# Reading a Strand-Built Binder Against a DUF2203 Protein

The target is a DUF2203 domain-containing protein from an Acidobacteriota bacterium, and the sequence used here may be only one domain of it: MAICEESQLDPESTKVRTFTLTEAQGLLGKVRALTEEAVKRTDKLSVDMQGLSQTDPAHVSAAKEFDEVIMAWTDKLRAMGLEVKGLWLVDFDNGEGYYCWKYPESTILHYHSYDEGFAGRIKIT

The binder is an 84-residue minibinder, and this is the sequence it started from: SKELERVLRKIREAIERKENAELYLPVGKRDYQLDLRRINYDGKEYISIAASRDDGKLFFLNMRADDPNKDEKIEEFLREYVFQ

Predicted complex (target, then binder):
Amino acid sequence: MAICEESQLDPESTKVRTFTLTEAQGLLGKVRALTEEAVKRTDKLSVDMQGLSQTDPAHVSAAKEFDEVIMAWTDKLRAMGLEVKGLWLVDFDNGEGYYCWKYPESTILHYHSYDEGFAGRIKIT
Amino acid sequence: SKELERVLRKIREAIERKENAELYLPVGKRDYQLDLRRINYDGKEYISIAASRDDGKLFFLNMRADDPNKDEKIEEFLREYVFQ
Repeated sequence: MAICEESQLDPESTKVRTFTLTEAQGLLGKVRALTEEAVKRTDKLSVDMQGLSQTDPAHVSAAKEFDEVIMAWTDKLRAMGLEVKGLWLVDFDNGEGYYCWKYPESTILHYHSYDEGFAGRIKIT
Repeated sequence: SKELERVLRKIREAIERKENAELYLPVGKRDYQLDLRRINYDGKEYISIAASRDDGKLFFLNMRADDPNKDEKIEEFLREYVFQ
């Protein structure tokens, strides 16, 4: 027998994509841990790039790895239904705007409306 | 330019306060996010600027925090990769 809860009737289960503040705070421990791991790796790569020209093969290699770490971090957060607008900023969509956490903040400290984030500009890609 | 000078001032202020900083900059038809980070590693302090362009390109400047030429290097980086 087919399962009636199949997500095809769940465009509104994009609730994976919207959060209450309590839900966002409940995820923050995992979000922080993922972000800390990415930050530690990319900080080391940044140190490795110090003093090298942008065309130095060692710089090119470190920059490529940096990009790969960012892509993996971004993918993990987006799989949780979160938006990534920049390093190291994570947005929890609540249906009307965003609860915003930026590494290394201890809790979610900011909120902004969709209008502030979407008014005629792309902030991050 | 006027916008470049404003950005340089904000970066200098953050560096003097020993703070991280983030700037969102529309330049021409592109949007950039600049992420300024202070990094402590092996007892040494570094300054890292990552410029993310809206098409996914990343550009980097990394140096010791006490680099005597940091203002010149930052301006050169921004002129070459952001304010082209």

Everything below, structures and gains or losses in binding alike, came out of computation; nothing was measured at the bench.

## The site and the starting contacts

The binder met the target mainly through its four strands, with one contribution from its second helix. The target's surface had two characters. One part was helical, with greasy residues (V39, V47, M49, A63, F66, I70) set among polar and charged ones (D43, K44, S46, H59, D67). The other was made of strands and loops: K85, G86, L87, W88, L89, K102 and F118, with Q50, G51 and Q54 in a loop beside the helical part.

In the starting model, the binder's F60 sat among the target's M49, H59, A63 and F66, while its backbone hydrogen-bonded to Q54. Binder R37 formed a salt bridge with target D43, and binder Y41 and Y46 both lay against V47. Binder Q33 rested on G86 and used its side chain to hydrogen-bond to the backbone of L87. Binder E22 lay against K102.

In each round, one or more substitutions were made in the best design so far, the incumbent, and the result was compared with it.

## Strand 2, facing L87

The first round tried D35H, in the middle of the binder's second strand. Should D35H be made, the model said, recognition of the target would improve. Aspartate had been resting on target L87, and histidine kept that contact. Binder Q33 lost its contacts with G86 and L87 in the new model, so the gain came despite a loss next door. A likely reason is that a charged aspartate is a poor match for greasy L87, while histidine offers a larger ring with less charge. H35 was carried forward.

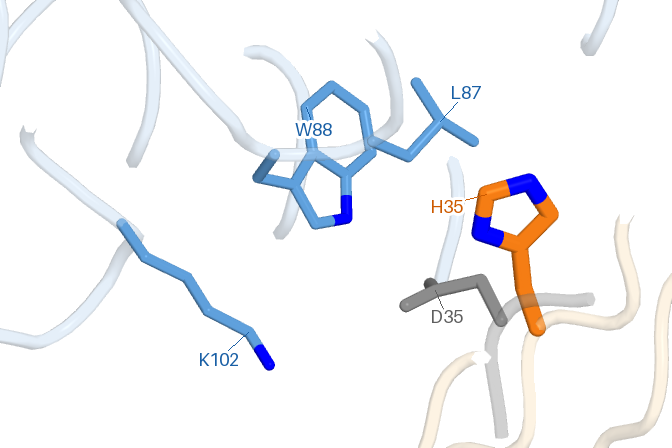
D35H on the binder's second strand, with the old side chain in gray, the new one in orange and target residues L87, W88 and K102 in blue. Throughout, dashed lines are the polar contacts of just the one model drawn; the text counts only contacts that most of the models share.

## Strand 1 and the first helix

Next came A21R, at the start of the binder's first strand. Set against the incumbent, the A21R design was predicted to match it. Alanine had made no lasting contact with the target, and the much longer, positively charged arginine made none either. With no partner in reach, the new charge probably had little to act on. A21 stayed.

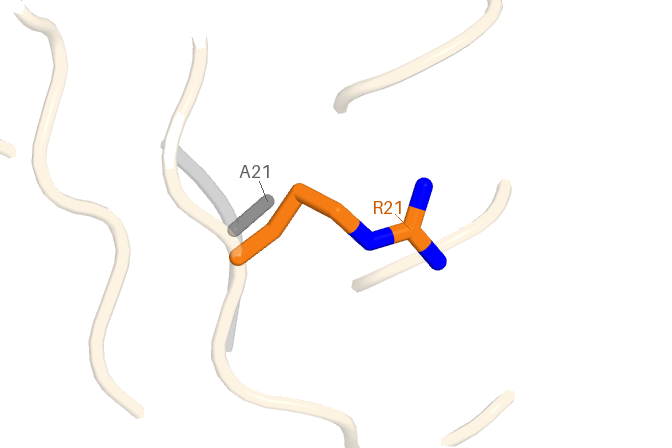
A21R on the binder's first strand, with no target residue close enough to be drawn.

One position along, the next round tried E22D. The way I see it, E22D was a non-event for binding, as far as the prediction goes. In the incumbent, E22 only grazed target L87, W88, L89 and K102. Aspartate, one carbon shorter but with the same negative charge, was modelled in a salt bridge with K102. That looks like an improvement on paper, yet the ranking did not move, and the contacts don't say why. E22 stayed.

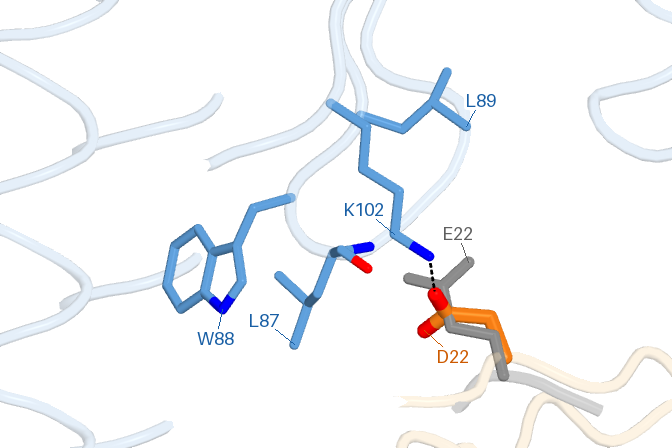
E22D beside target residues L87, W88, L89 and K102.

The following round moved to the binder's first helix with L8A. This substitution was predicted to leave binding to the target unchanged. Neither leucine nor the smaller alanine had a steady contact with the target, so the interface itself had little reason to respond. L8 stayed.

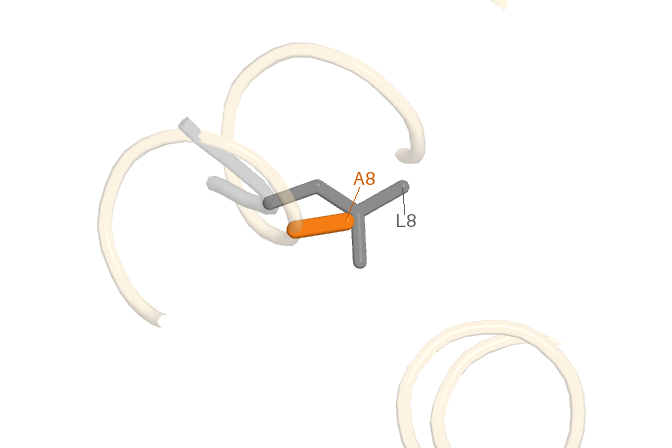
L8A on the binder's first helix, with no target residue close enough to be drawn.

## Strands 3 and 4, and back to strand 1

F60T then swapped out the aromatic residue on the binder's fourth strand. The F60T change seemed, by prediction, to do nothing. That is surprising given the contacts. F60 had touched M49, H59, A63 and F66, with its backbone bonded to Q54; T60 kept only F66, and binder Y81 lost its hold on Q54. Elsewhere, Q33 regained G86 and the backbone of L87, and H35 reached W88. Those gains may have offset the losses, though the model can't confirm it. F60 stayed.

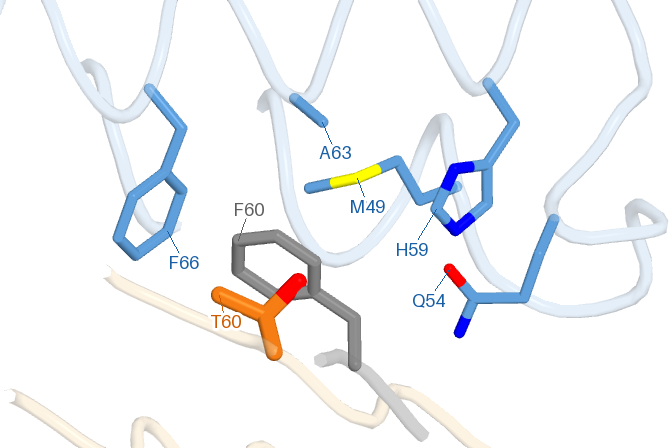
F60T among target residues M49, Q54, H59, A63 and F66.

S52L followed, on the binder's third strand. Should S52L be made, recognition of the target was expected to improve. Serine had made no steady contact, whereas leucine lay against target L87. Two greasy side chains meeting is a plausible source of the gain. Other contacts appeared too: binder Y24 against F118, and Q33 once more on G86 and the backbone of L87. L52 joined H35 in the incumbent.

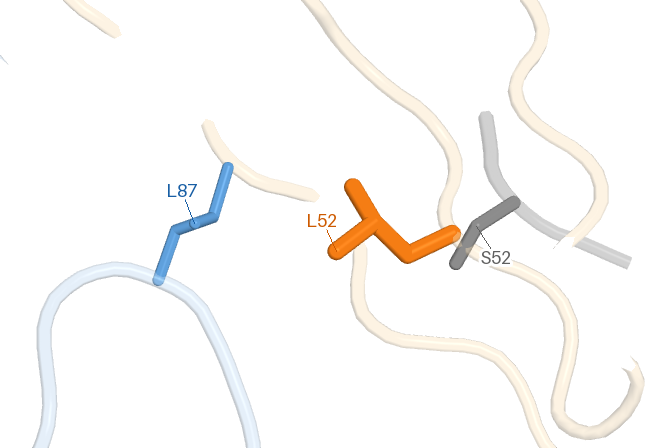
S52L beside target residue L87.

Back on the first strand, the next round tried L23I. Against the updated incumbent, the L23I design was predicted to match it. The two side chains are the same size and equally greasy, differing only in where they branch, and neither had a steady contact with the target. L23 stayed.

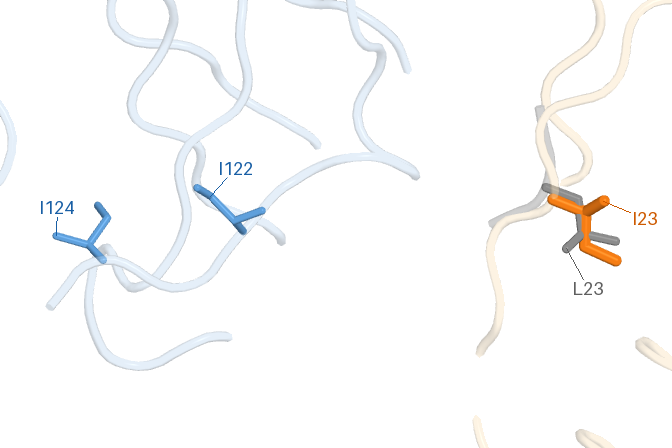
L23I on the binder's first strand, with target residues I122 and I124 nearby.

Y46L returned to the third strand. My reading is that Y46L was a non-event for predicted binding. Tyrosine had rested on target V47 and Q50; leucine kept both and added S46, while binder N62 lost its contact with M49. Leucine gives up the ring but is still bulky and greasy, which probably suffices beside V47. Y46 stayed.

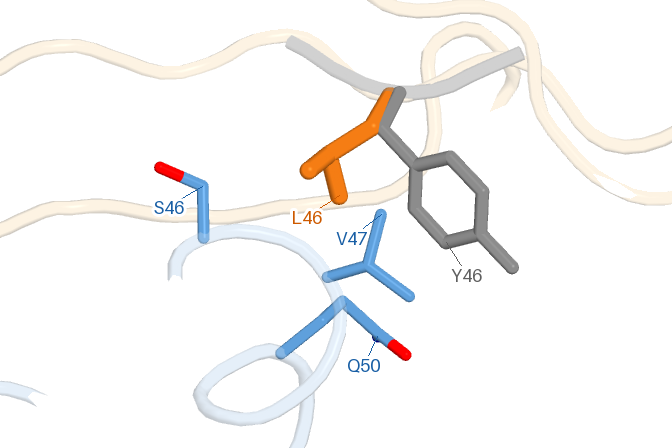
Y46L beside target residues S46, V47 and Q50.

Then came R64L, near the end of the fourth strand. It was predicted to leave binding to the target unchanged. Both arginine and leucine made only a glancing contact with target Q50, so swapping a charged chain for a greasy one changed little at the surface. R64 stayed for the time being.

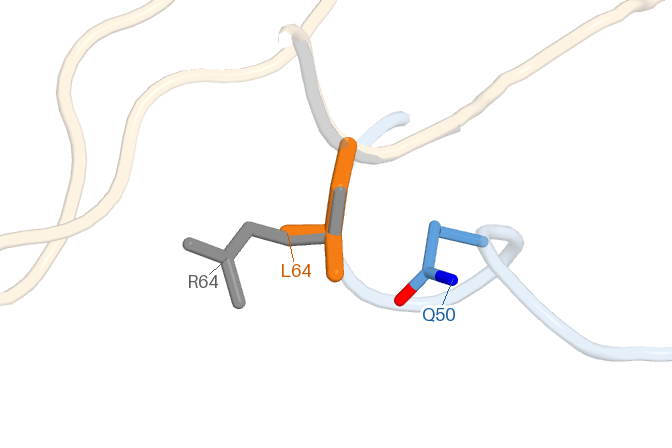
R64L near target residue Q50.

## Several positions at once

The next round combined R9H + E22A + Y46A. Together, these changes seemed to hurt, and badly, in the prediction. The model no longer placed the binder with any confidence, so the new contacts can't be read. What was removed is clear: E22 had by now formed a salt bridge with K102, and Y46 had covered V47 and Q50, while R9 had no steady contact. Alanine can supply neither the charge nor the bulk, a likely cause, but the round doesn't separate the three. None was kept.

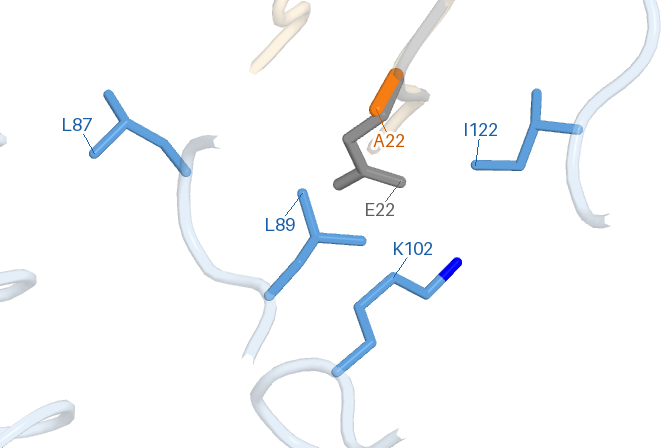
E22A, laid onto the earlier design's pose, beside target residues L87, L89, K102 and I122.

Another triple followed: E22K + Q33A + L58Y. Should all three be made, recognition of the target was predicted to deteriorate sharply. K22 lost the salt bridge with K102 and only brushed K85, G86, L87, L89 and K123. A33 lost the contacts with G86 and L87, including the hydrogen bond to L87's backbone. Y58 moved from D67 and I70 to F66, and H35 let go of W88. Putting a positive lysine among target lysines probably invites repulsion, but the blame can't be divided. None was kept.

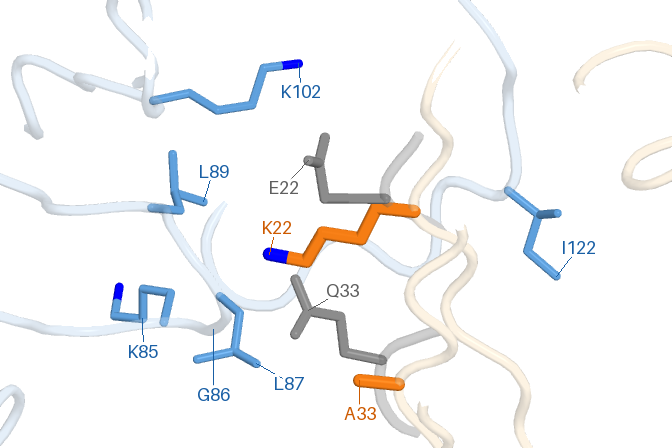
E22K and Q33A beside target residues K85, G86, L87, L89, K102 and I122.

The next set was Y24F + A50V + R64L. Set against the incumbent, this design was predicted to outperform it. F24 kept the contact with F118 that Y24 had made and added L89. V50 lay against F66, where alanine had reached nothing steadily. L64 still only grazed Q50, and H35 lost a hydrogen bond to W88. More greasy surface against L89 and F66 is a reasonable explanation. R64L had been neutral alone in an earlier background, but Y24F and A50V were never tested apart. All three were carried forward.

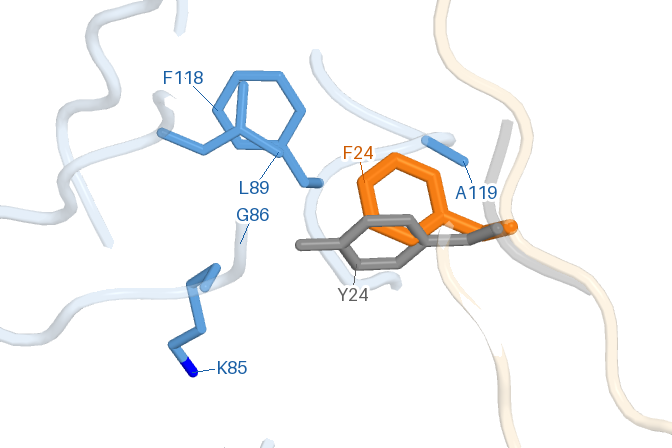
Y24F beside target residues K85, G86, L89, F118 and A119.

## The loop, the fourth strand and the second helix

D55F placed a large aromatic in the loop between the binder's third and fourth strands. By my reading, D55F was another non-event for predicted binding. Aspartate had no steady contact, while phenylalanine lay against target V84, K85 and G86. New contact did not bring a better ranking; perhaps a greasy ring gains little beside a charged lysine and a bare glycine. D55 stayed.

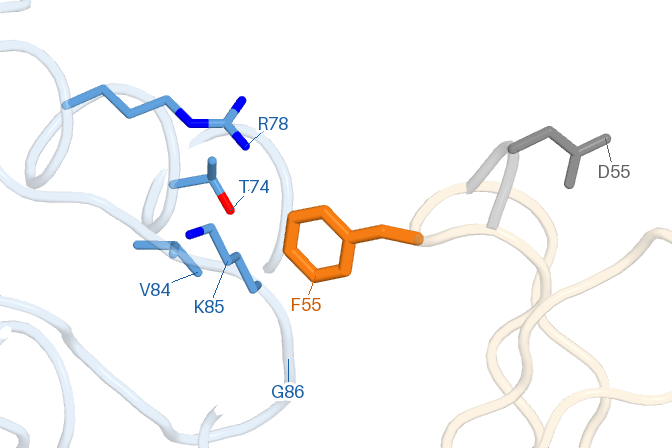
D55F beside target residues T74, R78, V84, K85 and G86, with the old binder laid onto the new pose.

The next round tried E22I + N62Q + Y81H. The combination was predicted to weaken binding to the target severely, and again no reliable placement emerged from the model. In the incumbent, E22 was paired with K102, N62 sat against S46, M49 and Q50, and Y81 rested on Q54. Isoleucine cannot pair with a lysine's charge, which may be part of the problem, but the other two changes came with it. None was kept.

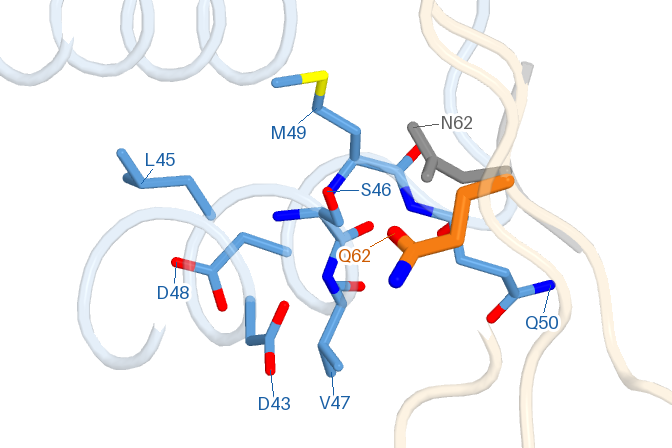
N62Q, laid onto the earlier design's pose, near target residues D43, L45, S46, V47, D48, M49 and Q50.

M63L tested the neighbor on the fourth strand. The M63L change seemed to do nothing in the prediction. Methionine and leucine are both greasy and similar in size, and each only skimmed target Q50. Binder L64 settled more firmly on Q50, without visible benefit. M63 stayed.

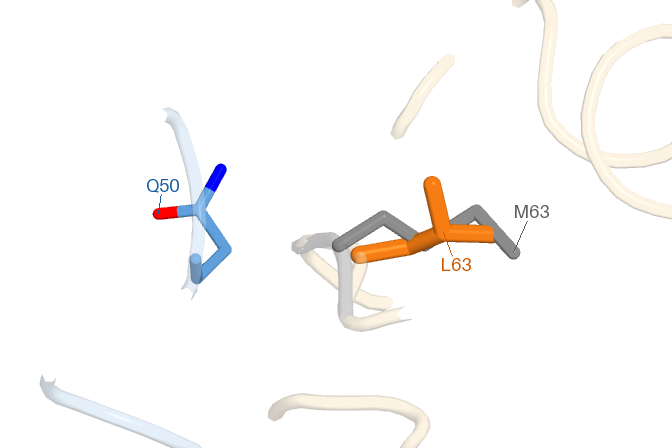
M63L near target residue Q50.

The last set was D54E + N62R + L64A. Should these be made together, recognition of the target was predicted to deteriorate badly, with no dependable pose to inspect. D54 had no steady contact and L64 only a slight one with Q50, whereas N62 had touched S46, M49 and Q50. Arginine is much larger than asparagine and charged, so crowding at N62 is a fair suspicion, not a finding. None was kept.

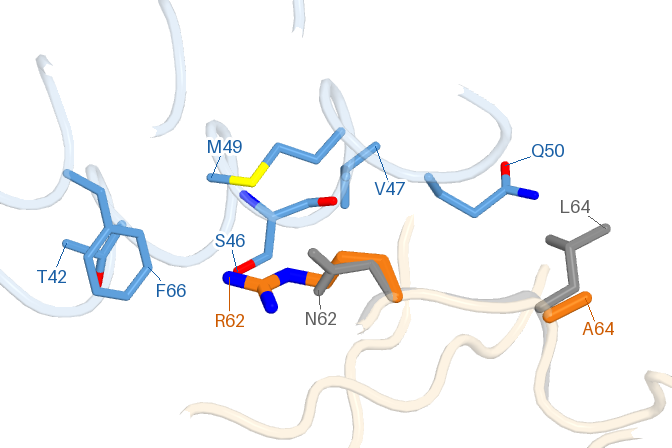
N62R and L64A, laid onto the earlier design's pose, near target residues T42, S46, V47, M49, Q50 and F66.

## The design that came through

The overall best was therefore the starting design plus D35H, S52L, Y24F, A50V and R64L, predicted to be far better than the start: SKELERVLRKIREAIERKENAELFLPVGKRDYQLHLRRINYDGKEYISIVALRDDGKLFFLNMLADDPNKDEKIEEFLREYVFQ

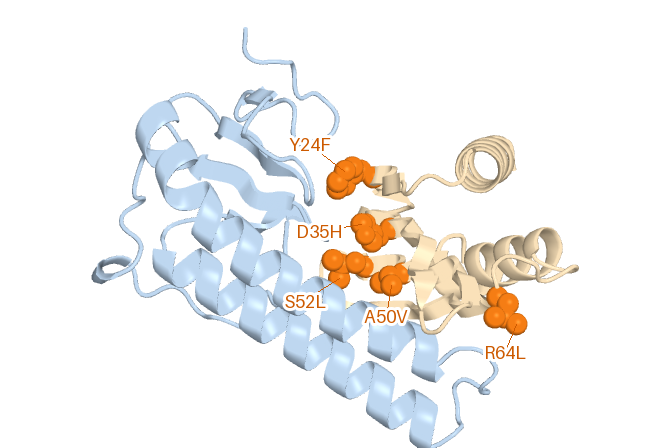
The whole final complex, with the target in pale blue, the binder in pale orange and the side chains that differ from the start as orange spheres.

## What this target wants from a binder

Around L87, L89 and F118, the predictions favor greasy or aromatic side chains: leucine at 52, histidine rather than aspartate at 35 and, with less certainty because it arrived in a set, phenylalanine at 24. Valine at 50, facing F66, carries the same caveat.

Opposite K102, they favor an acid at 22. Glutamate and aspartate ranked alike, while alanine, lysine and isoleucine each appeared only in sets that fell far behind. Q33, with its hold on G86 and the backbone of L87, is worth keeping for a similar reason: its one replacement, alanine, sat in a losing set.

On the helical side, position 46 seems to want bulk against V47 and Q50, since leucine served as well as tyrosine and alanine appeared only in a failing set. N62 is best left alone, as glutamine and arginine both came with heavy predicted losses, though never by themselves. F60 makes many contacts, yet threonine ranked level, so its importance remains open. R37, opposite D43, was never varied.

Positions without steady contact, such as 8, 21 and 23, offered nothing when changed singly. And D55F is a reminder that added contact alone is not enough. The predictions favor filling greasy gaps near L87, keeping the negative charge by K102, and avoiding wholesale changes to residues already in place.